# Nanobody mutations against a family I36 peptidase inhibitor

A loop glutamate was the most distinctive residue of this site, touched by all three CDRs of the starting nanobody. It belongs to a family I36 peptidase inhibitor from Streptomyces sp. CB02923, shown here as what may be a single domain. All structures, and all judgements of whether binding rose, fell or held, were computed rather than measured.

Target: MGAGPALAAPGAYVTVGYGINACESGKLCLYKDVNHNSRATHAVMLTNRNVNSLSNYEFDNKASSYVNRSGRVVTLYKGQLHKGAEMTLDPGNRARVFPTGWDDTITSIKFH

Starting nanobody (VHH): QVQLVESGGGVVQAGGSLRLSCAASGSVSNILVSAWYRQAPGNVRRLVAAINTRNGYTNYEDSVRGRFTISRDNAENTVSLQMNSLKPEDTAIYYCNVLLRNRGTGDYDESWGQGTQVTVSS

Modelled complex:
């Protein structure tokens, strides 16, 4: 699934999709379900910029897997406004599941 | 919640066109993503196209890109799928779907239409 061209591609948005290919090049992608939604298509949050609160995209506390195709180091936070516990993703990192204690906890995102 | 009614399916020759329509009623203001899925005989239901209701951004399955167009009429709460250059492999039951977030529980909810048959003969 690729981006639709009718409007300029937004820097941050939610769609539905499955698999690694649902993540546009240049984006950090968070998937609602483990294994990149491979068992059933579901929500995917995509962003190339800081997100102060994923609640603005109806995606707070929903991520269960990720793909970092942004080319940048990304920090994920359990709190809003880049606060609370954090974990850092190098460019190209991806995971079918989050580490213990991180599933359904991500609330903000910072790019470096 | 949200009720979805699809229309526009039918039988068409290869190379032809059809336009599917999905009318949404009920609690439609909370819809986050609208989508069309299809299910061919003996296969699982697969995503065809999706549209984000807040910014209008669209995504397509590779096999339909350039041939199908998803669009949304916010005033009518209707999502359409224009299908051009139809091929026999597009034969399937097409389902309208909406994704929304329940503000009380924080869980996602989905609603599905009944399905509309599209048959493309060679």
């Amino acid at each position: 699934m690729g981006a639709g061209p009718a409007l300029a591609a937004p820097g941050a948005y939610v769609t539905v999709g499955y698999g690694i290919n649902a993540c546009e090049s240049g984006k950090l992608c968070l998937y609602k379900d483990v294994n990149h939604n491979s068992r059933a298509t579901h929500a995917v949050m995509l962003t190339n910029r800081n997100v102060n609160s994923l609640s603005n995209y109806e995606f707070d506390n929903k991520a269960s897997s990720y793909v970092n195709r942004s080319g940048r180091v990304v920090t994920l936070y359990k709190g809003q406004l880049h606060k609370g516990a954090e974990m850092t993703l190098d460019p190209g990192n991806r995971a079918r599941v989050f580490p213990t204690g991180w599933d359904d906890t991500i609330t903000s995102i910072k790019f470096h | 919640q949200v009720q979805l009614v699809e229309s526009g399916g039918g039988v068409v020759q290869a190379g032809g066109s059809l336009r599917l329509s999905c009318a949404a009623s009920g609690s439609v203001s909370n819809i986050l993503v609208s989508a069309w899925y299809r299910q061919a005989p003996g296969n699982v239901r697969r995503l065809v196209a999706a549209i984000n209701t807040r910014n209008g951004y669209t995504n397509y399955e590779d096999s339909v890109r350039g041939r199908f167009t998803i669009s949304r009429d916010n005033a009518e709460n209707t999502v359409s799928l224009q299908m051009n250059s139809l091929k026999p492999e597009d034969t399937a039951i097409y389902y309208c779907n909406v994704l929304l977030r329940n503000r009380g529980t924080g869980d996602y909810d989905e609603s599905w239409g009944q399905g509309t048959q599209v048959t493309v003969s060679s």

Numbering runs sequentially along each chain and follows no antibody scheme. The target's glutamate, Glu58, lay near its Lys62, and the site extended over a strand (Tyr13 to Val16) and Pro10. Each variant was made from the running best, initially the starting nanobody.

## Lys54 and Ile58

Lysine in place of Arg54 and isoleucine in place of Thr58, both in CDR2, produced looser predicted binding than the running best. Lysine kept arginine's hydrogen bond to the backbone of the target's Asn56 but, despite its charge, lost the salt bridge to target Glu58. Ile58 lost threonine's backbone hydrogen bond with target Gly4. Neither loss was tested alone.

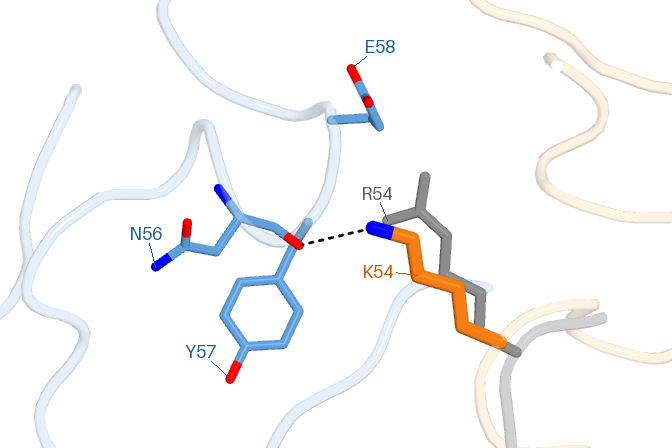
Lysine in place of Arg54 near target Asn56, Tyr57 and Glu58, with the old side chain gray, the new one orange and target residues blue. Dashes in these pictures mark polar contacts in a single prediction; only those that persist from model to model count as bonds in the text.

## Ile32, Gln58 and Glu99

One would expect the variant with isoleucine in place of Leu32 (CDR1), glutamine in place of Thr58 (CDR2) and glutamate in place of Leu99 (CDR3) to bind far more weakly than the running best. No reliable complex emerged. Leu32 had rested on the target's Glu58 and Leu99 on its Ala43, where a carboxylate may have been costly to bury.

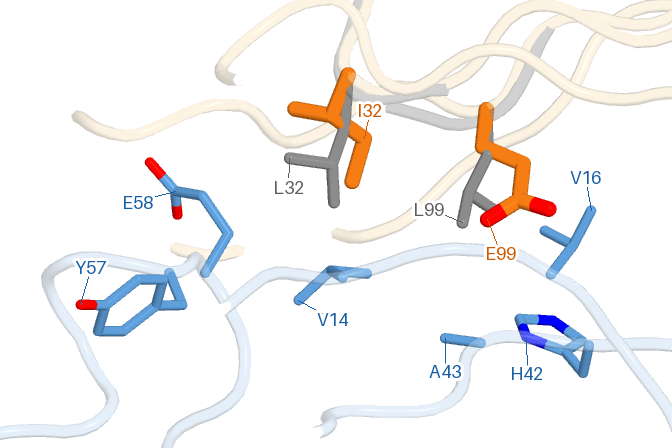
Glu99 and Ile32 laid onto the earlier pose, near target Val16, Ala43 and Glu58.

## Leu106 and Gln108

Predicted binding with leucine in place of Gly106 and glutamine in place of Tyr108, both in CDR3, was far worse than that of the running best. Gly106 had hydrogen-bonded through its backbone to the target's Lys62. Tyr108 had packed against target Lys32, His42, Ala43 and Lys62 and bonded to the Glu58 backbone. Neither replacement held a steady contact, and the binder's Arg54 and Arg101 also lost polar links. Glutamine probably could not replace the ring's broad surface, while leucine may have constrained the loop.

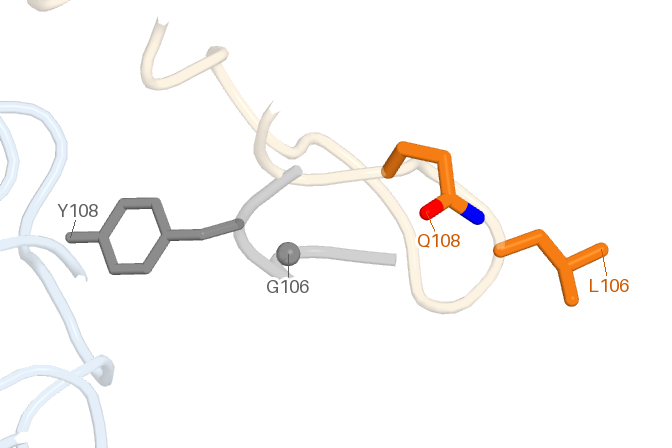
Gln108 and Leu106, with the old binder laid onto the new pose and no target residue close enough to draw.

## Trp52 and Thr59

Tryptophan in place of Asn52 and threonine in place of Asn59, both in CDR2, gave much looser predicted binding than the running best. The model found no dependable placement. Asn52 had hydrogen-bonded to the backbone of the target's Val14, and Asn59 to its Thr15. A bulky indole and a shorter side chain may have been unable to reproduce those bonds along the strand.

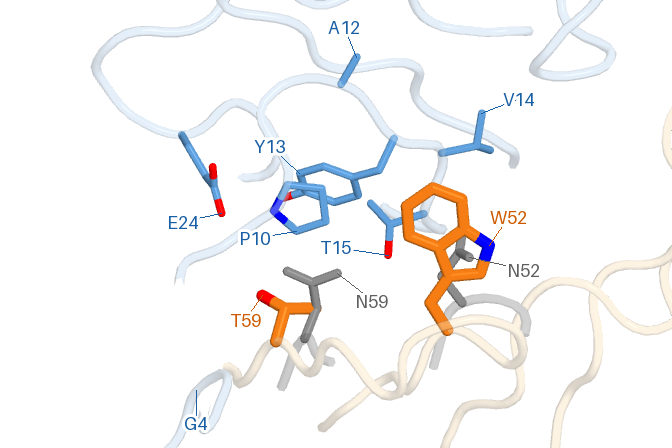
Thr59 and Trp52 near target Tyr13, Val14 and Thr15.

## Arg32, Phe57 and Ser99

The variant with arginine in place of Leu32 (CDR1), phenylalanine in place of Tyr57 (CDR2) and serine in place of Leu99 (CDR3) was expected to bind far more weakly than the running best. Its position on the target was uncertain. Phenylalanine lacked the hydroxyl that had bonded to the target's Glu24, but two nonpolar leucine contacts were altered at the same time, so the hydroxyl could not be blamed.

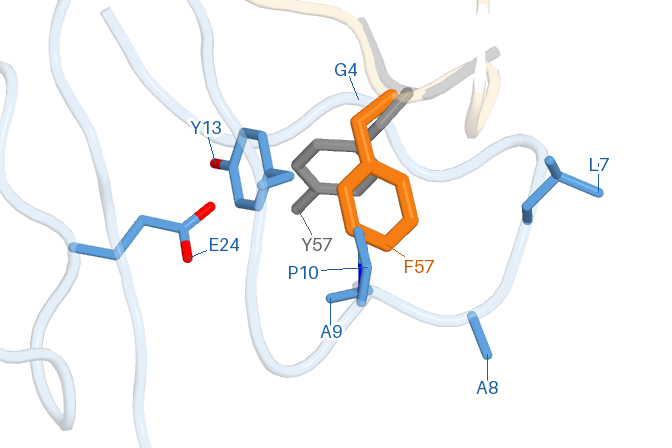
Phe57 laid onto the earlier pose, near target Pro10, Tyr13 and Glu24.

## Met59 and Trp107

With methionine in place of Asn59 (CDR2) and tryptophan in place of Asp107 (CDR3), modelled binding was far worse than that of the running best. No convincing complex formed. Methionine lacked the amide that had bonded to the target's Thr15, and tryptophan could not inherit aspartate's salt bridge with its Lys62. Either change could have mattered.

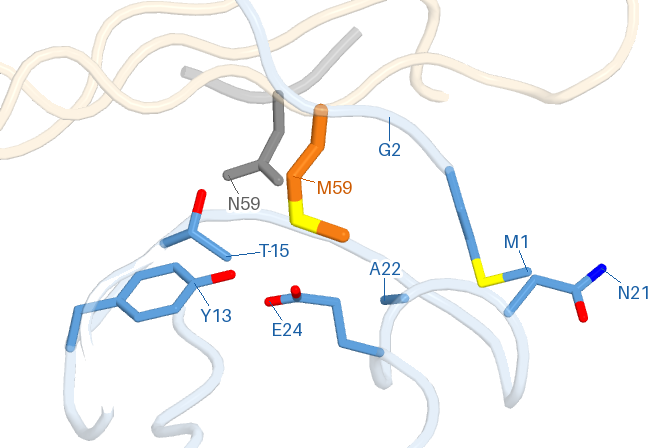
Met59 near target Met1, Tyr13 and Thr15.

## Lys32, Phe50 and Leu57

Lysine in place of Leu32 (CDR1), with phenylalanine in place of Ala50 and leucine in place of Tyr57 (both CDR2), loosened predicted binding greatly relative to the running best. The docking was unreliable. Ala50 had only grazed the target's Thr15 and Val16, but that did not guarantee room for a ring, and crowding was one plausible cause.

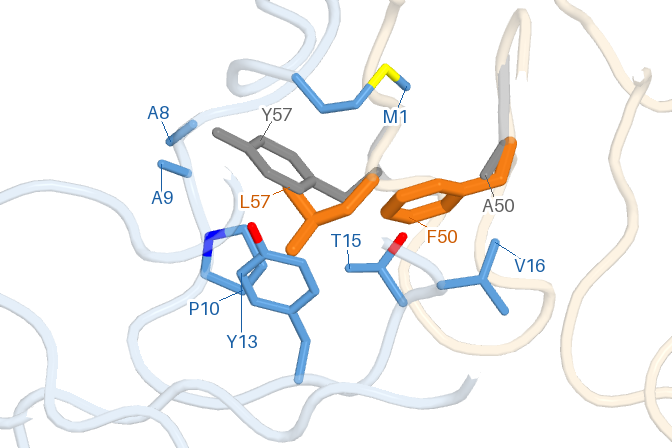
Leu57 and Phe50 laid onto the earlier pose, near target Pro10, Tyr13, Thr15 and Val16.

## Ala32, Arg50 and Ser59

One would expect alanine in place of Leu32 (CDR1), arginine in place of Ala50 and serine in place of Asn59 (both CDR2) to leave binding far weaker than in the running best. The binder could not be placed with confidence. The mutations shortened two contacting side chains and put a long, charged one beside the target's Val16, all potentially harmful changes.

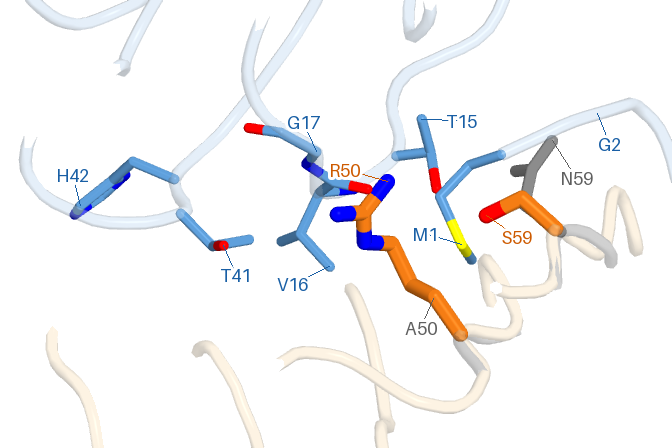
Arg50 and Ser59 laid onto the earlier pose, near target Thr15, Val16 and Thr41.

## Ser59 and Val108

Computed binding with serine in place of Asn59 (CDR2) and valine in place of Tyr108 (CDR3) fell far below that of the running best. No trustworthy arrangement appeared. Valine was hydrophobic but probably too short to span the target's His42, Ala43 and Lys62, and serine may not have reached its Thr15.

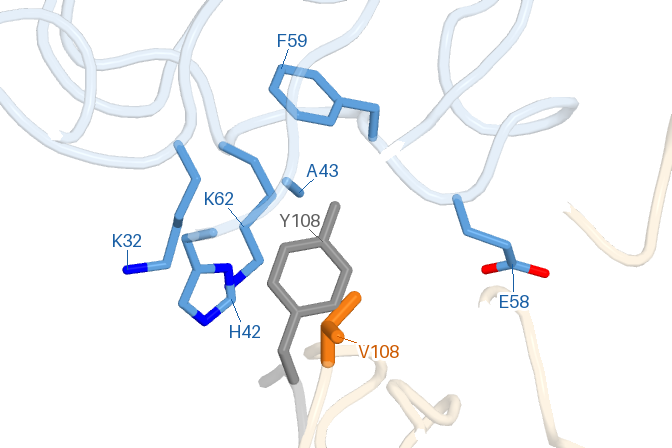
Val108 laid onto the earlier pose, near target Lys32, His42, Ala43 and Lys62.

## Val35 and Phe108

Valine in place of Ala35 (CDR1) and phenylalanine in place of Tyr108 (CDR3) produced looser predicted binding than the running best. Val35 packed on the target's Val16, which alanine had only brushed. Phe108 kept the ring's packing and also met target Glu58 and Phe59, but lost the hydrogen bond to the Glu58 backbone. The binder's Arg101 lost bonds to target Glu58 and Asp60 as well. The milder decline suggested that the ring did much of tyrosine's work, though the hydroxyl's share was not isolated.

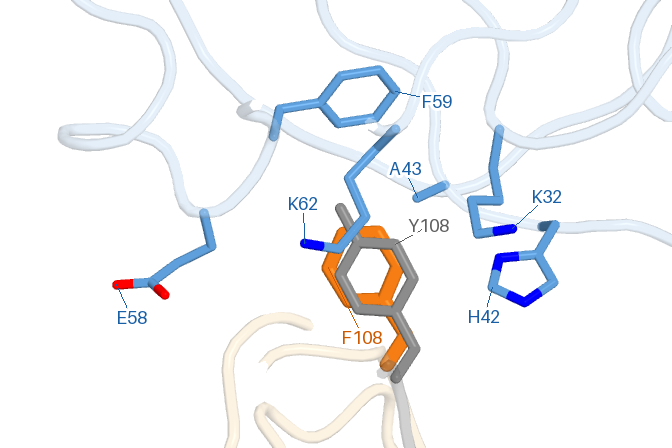
Phe108 among target Lys32, His42, Ala43, Glu58, Phe59 and Lys62.

## Tyr54, Ala57 and Asn58

The CDR2 variant with tyrosine in place of Arg54, alanine in place of Tyr57 and asparagine in place of Thr58 was expected to bind about as tightly as the running best, and was not carried forward. Tyr54 and Asn58 made no lasting contact. Ala57 still packed on the target's Pro10 and Tyr13, without tyrosine's bond to Glu24, and the binder's Leu99 gained target Val16. The contacts did not explain why so many losses cost so little.

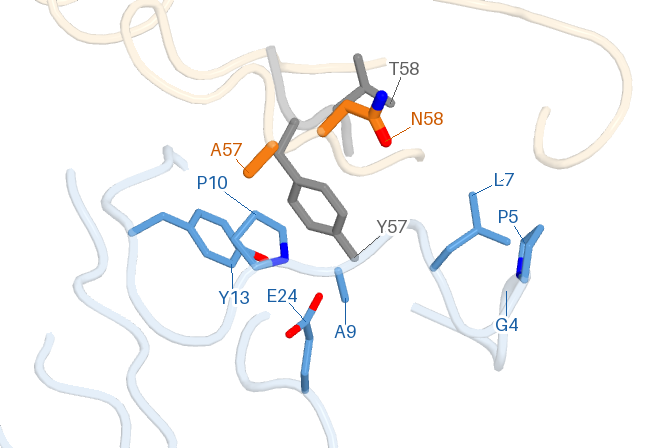
Ala57 and Asn58 near target Gly4, Pro10, Tyr13 and Glu24.

## Tyr35 and Tyr54

After tyrosine in place of Ala35 (CDR1) and tyrosine in place of Arg54 (CDR2), predicted binding was far worse than that of the running best. The complex was poorly defined. Since Tyr54 had been tolerated in different company, suspicion fell on Tyr35, whose ring may not have fitted against the target's Val16.

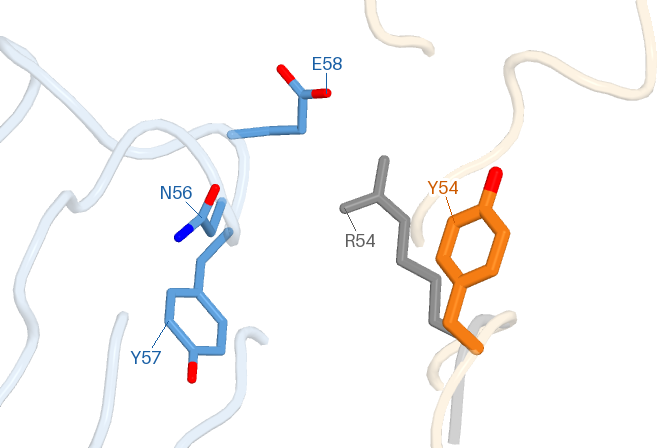
Tyr54 laid onto the earlier pose, near target Asn56, Tyr57 and Glu58.

## Val55, Val57 and Ala58

Valine in place of Asn55, valine in place of Tyr57 and alanine in place of Thr58, all in CDR2, produced tighter predicted binding, and this variant became the running best. Asn55 had merely skimmed the target's Pro10 and Tyr13, whereas both valines packed on them, and the binder's Leu99 gained target Val16. The bonds to target Glu24 and Gly4 disappeared, as did the salt bridge from binder Arg54. Compact nonpolar side chains plausibly suited the two rings, although no single mutation could be credited.

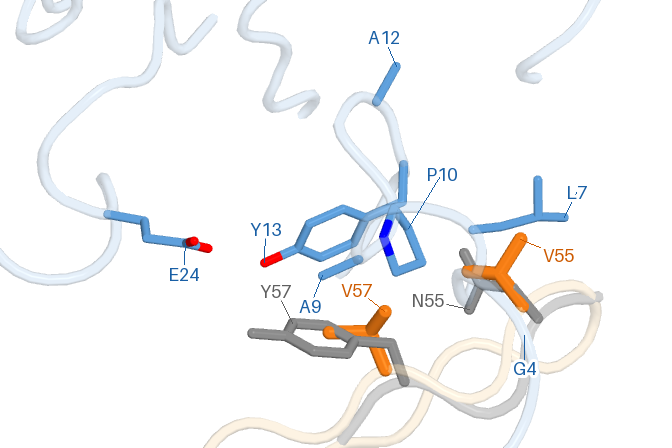
Val57 and Val55 near target Pro10, Ala12 and Tyr13.

## Ile32, His52 and Pro101

One would expect the variant with isoleucine in place of Leu32 (CDR1), histidine in place of Asn52 (CDR2) and proline in place of Arg101 (CDR3) to bind far more weakly than the running best. Ile32 and Pro101 still packed on the target's Glu58, but arginine's salt bridge was gone. His52 touched target Val14 without asparagine's backbone bond. Binder Leu99 lost target Val16, while binder Asp107 gained a salt bridge to target Lys32. The missing strand bond or a proline-stiffened CDR3 may have been responsible.

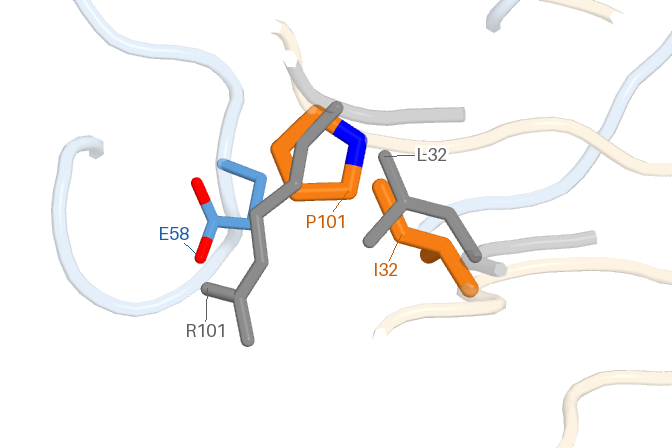
Pro101 and Ile32 beside target Glu58.

## Gly30 and Phe101

Predicted binding with glycine in place of Asn30 (CDR1) and phenylalanine in place of Arg101 (CDR3) was better than that of the running best, so both were carried forward. Position 30 had no steady contact before or after. Phe101 packed on the target's Glu58 without arginine's salt bridge, while binder Arg54 regained its own and binder Asn59 added packing on target Thr15. A ring may have covered the glutamate's nonpolar stem well, but glycine could also have helped through loop shape.

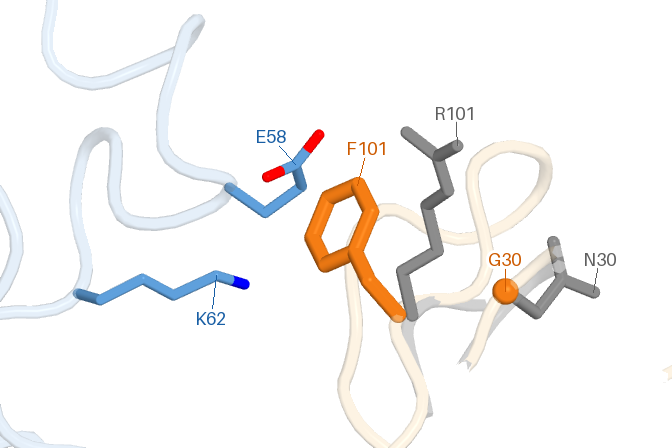
Phe101 and Gly30, with target Glu58 and Lys62.

## Asn32, Met50 and Glu108

Asparagine in place of Leu32 (CDR1), methionine in place of Ala50 (CDR2) and glutamate in place of Tyr108 (CDR3) gave much looser predicted binding than the running best. No credible binding mode remained. The target's Lys32 and Lys62 might seem to invite an acid, but glutamate gave up the ring that had packed against them. Lost packing at position 32 and added bulk at 50 may have contributed.

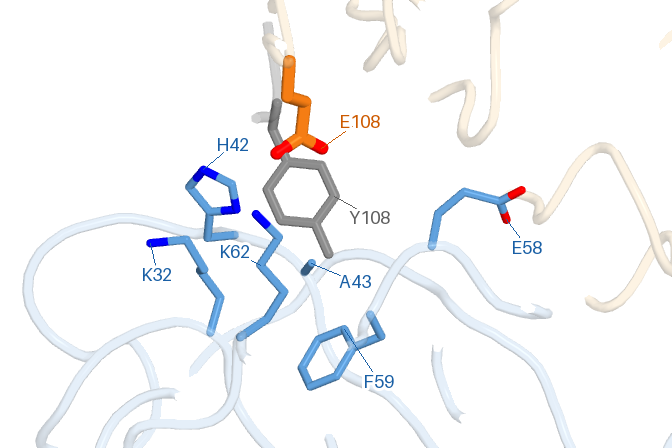
Glu108 laid onto the earlier pose, near target Lys32, His42, Glu58 and Lys62.

## Ala33 and Asp108

The variant with alanine in place of Val33 (CDR1) and aspartate in place of Tyr108 (CDR3) was expected to bind far more weakly than the running best. Its placement was again unreliable. Val33 had packed across the target's Val14, Thr15 and Val16, so shrinking both side chains probably removed support from two parts of the interface.

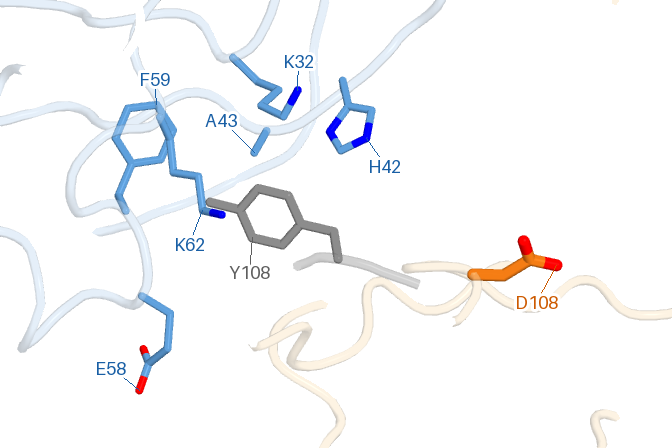
Asp108 laid onto the earlier pose, near target Lys32, His42, Ala43 and Lys62.

## The resulting design

The best design carried Gly30, Val55, Val57, Ala58 and Phe101. It was predicted to bind far better than the starting nanobody, with a confidently modelled interface.

Final sequence: QVQLVESGGGVVQAGGSLRLSCAASGSVSGILVSAWYRQAPGNVRRLVAAINTRVGVANYEDSVRGRFTISRDNAENTVSLQMNSLKPEDTAIYYCNVLLFNRGTGDYDESWGQGTQVTVSS

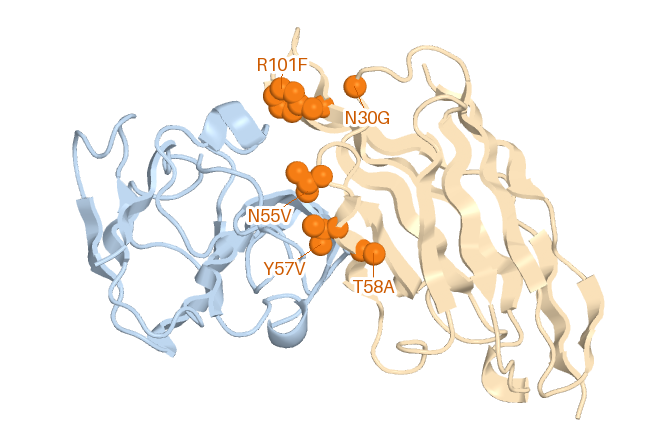
The final complex, with the target pale blue, the binder pale orange and side chains that differ from the start as orange spheres.

## What the target wants from a binder

The predictions favored tyrosine at binder position 108, packing among the target's Lys32, His42, Ala43 and Lys62 and bonding to its Glu58 backbone. Variants with phenylalanine there lost less than those with non-aromatic residues. Beside it, Gly106 and Asp107 engaged target Lys62.

Around target Glu58, the favored arrangement combined packing from binder Leu32 and Phe101 with salt bridges from Arg54 and Arg103. A positive charge at 101 was not required.

Along the target's strand, the models favored keeping binder Val33 and Leu99 for nonpolar packing and Asn52 and Asn59 for hydrogen bonds. Valines at 55 and 57 suited the patch around target Pro10 and Tyr13. Framework Tyr37 and Leu47 packed on target Thr41, and Arg46 bonded to target Tyr18.

The predictions argued against enlarging Ala35 or Ala50, making Leu99 polar, and replacing Leu32, either asparagine or Tyr108. Because all these mutations came in combinations, each warning about a single position remained an inference.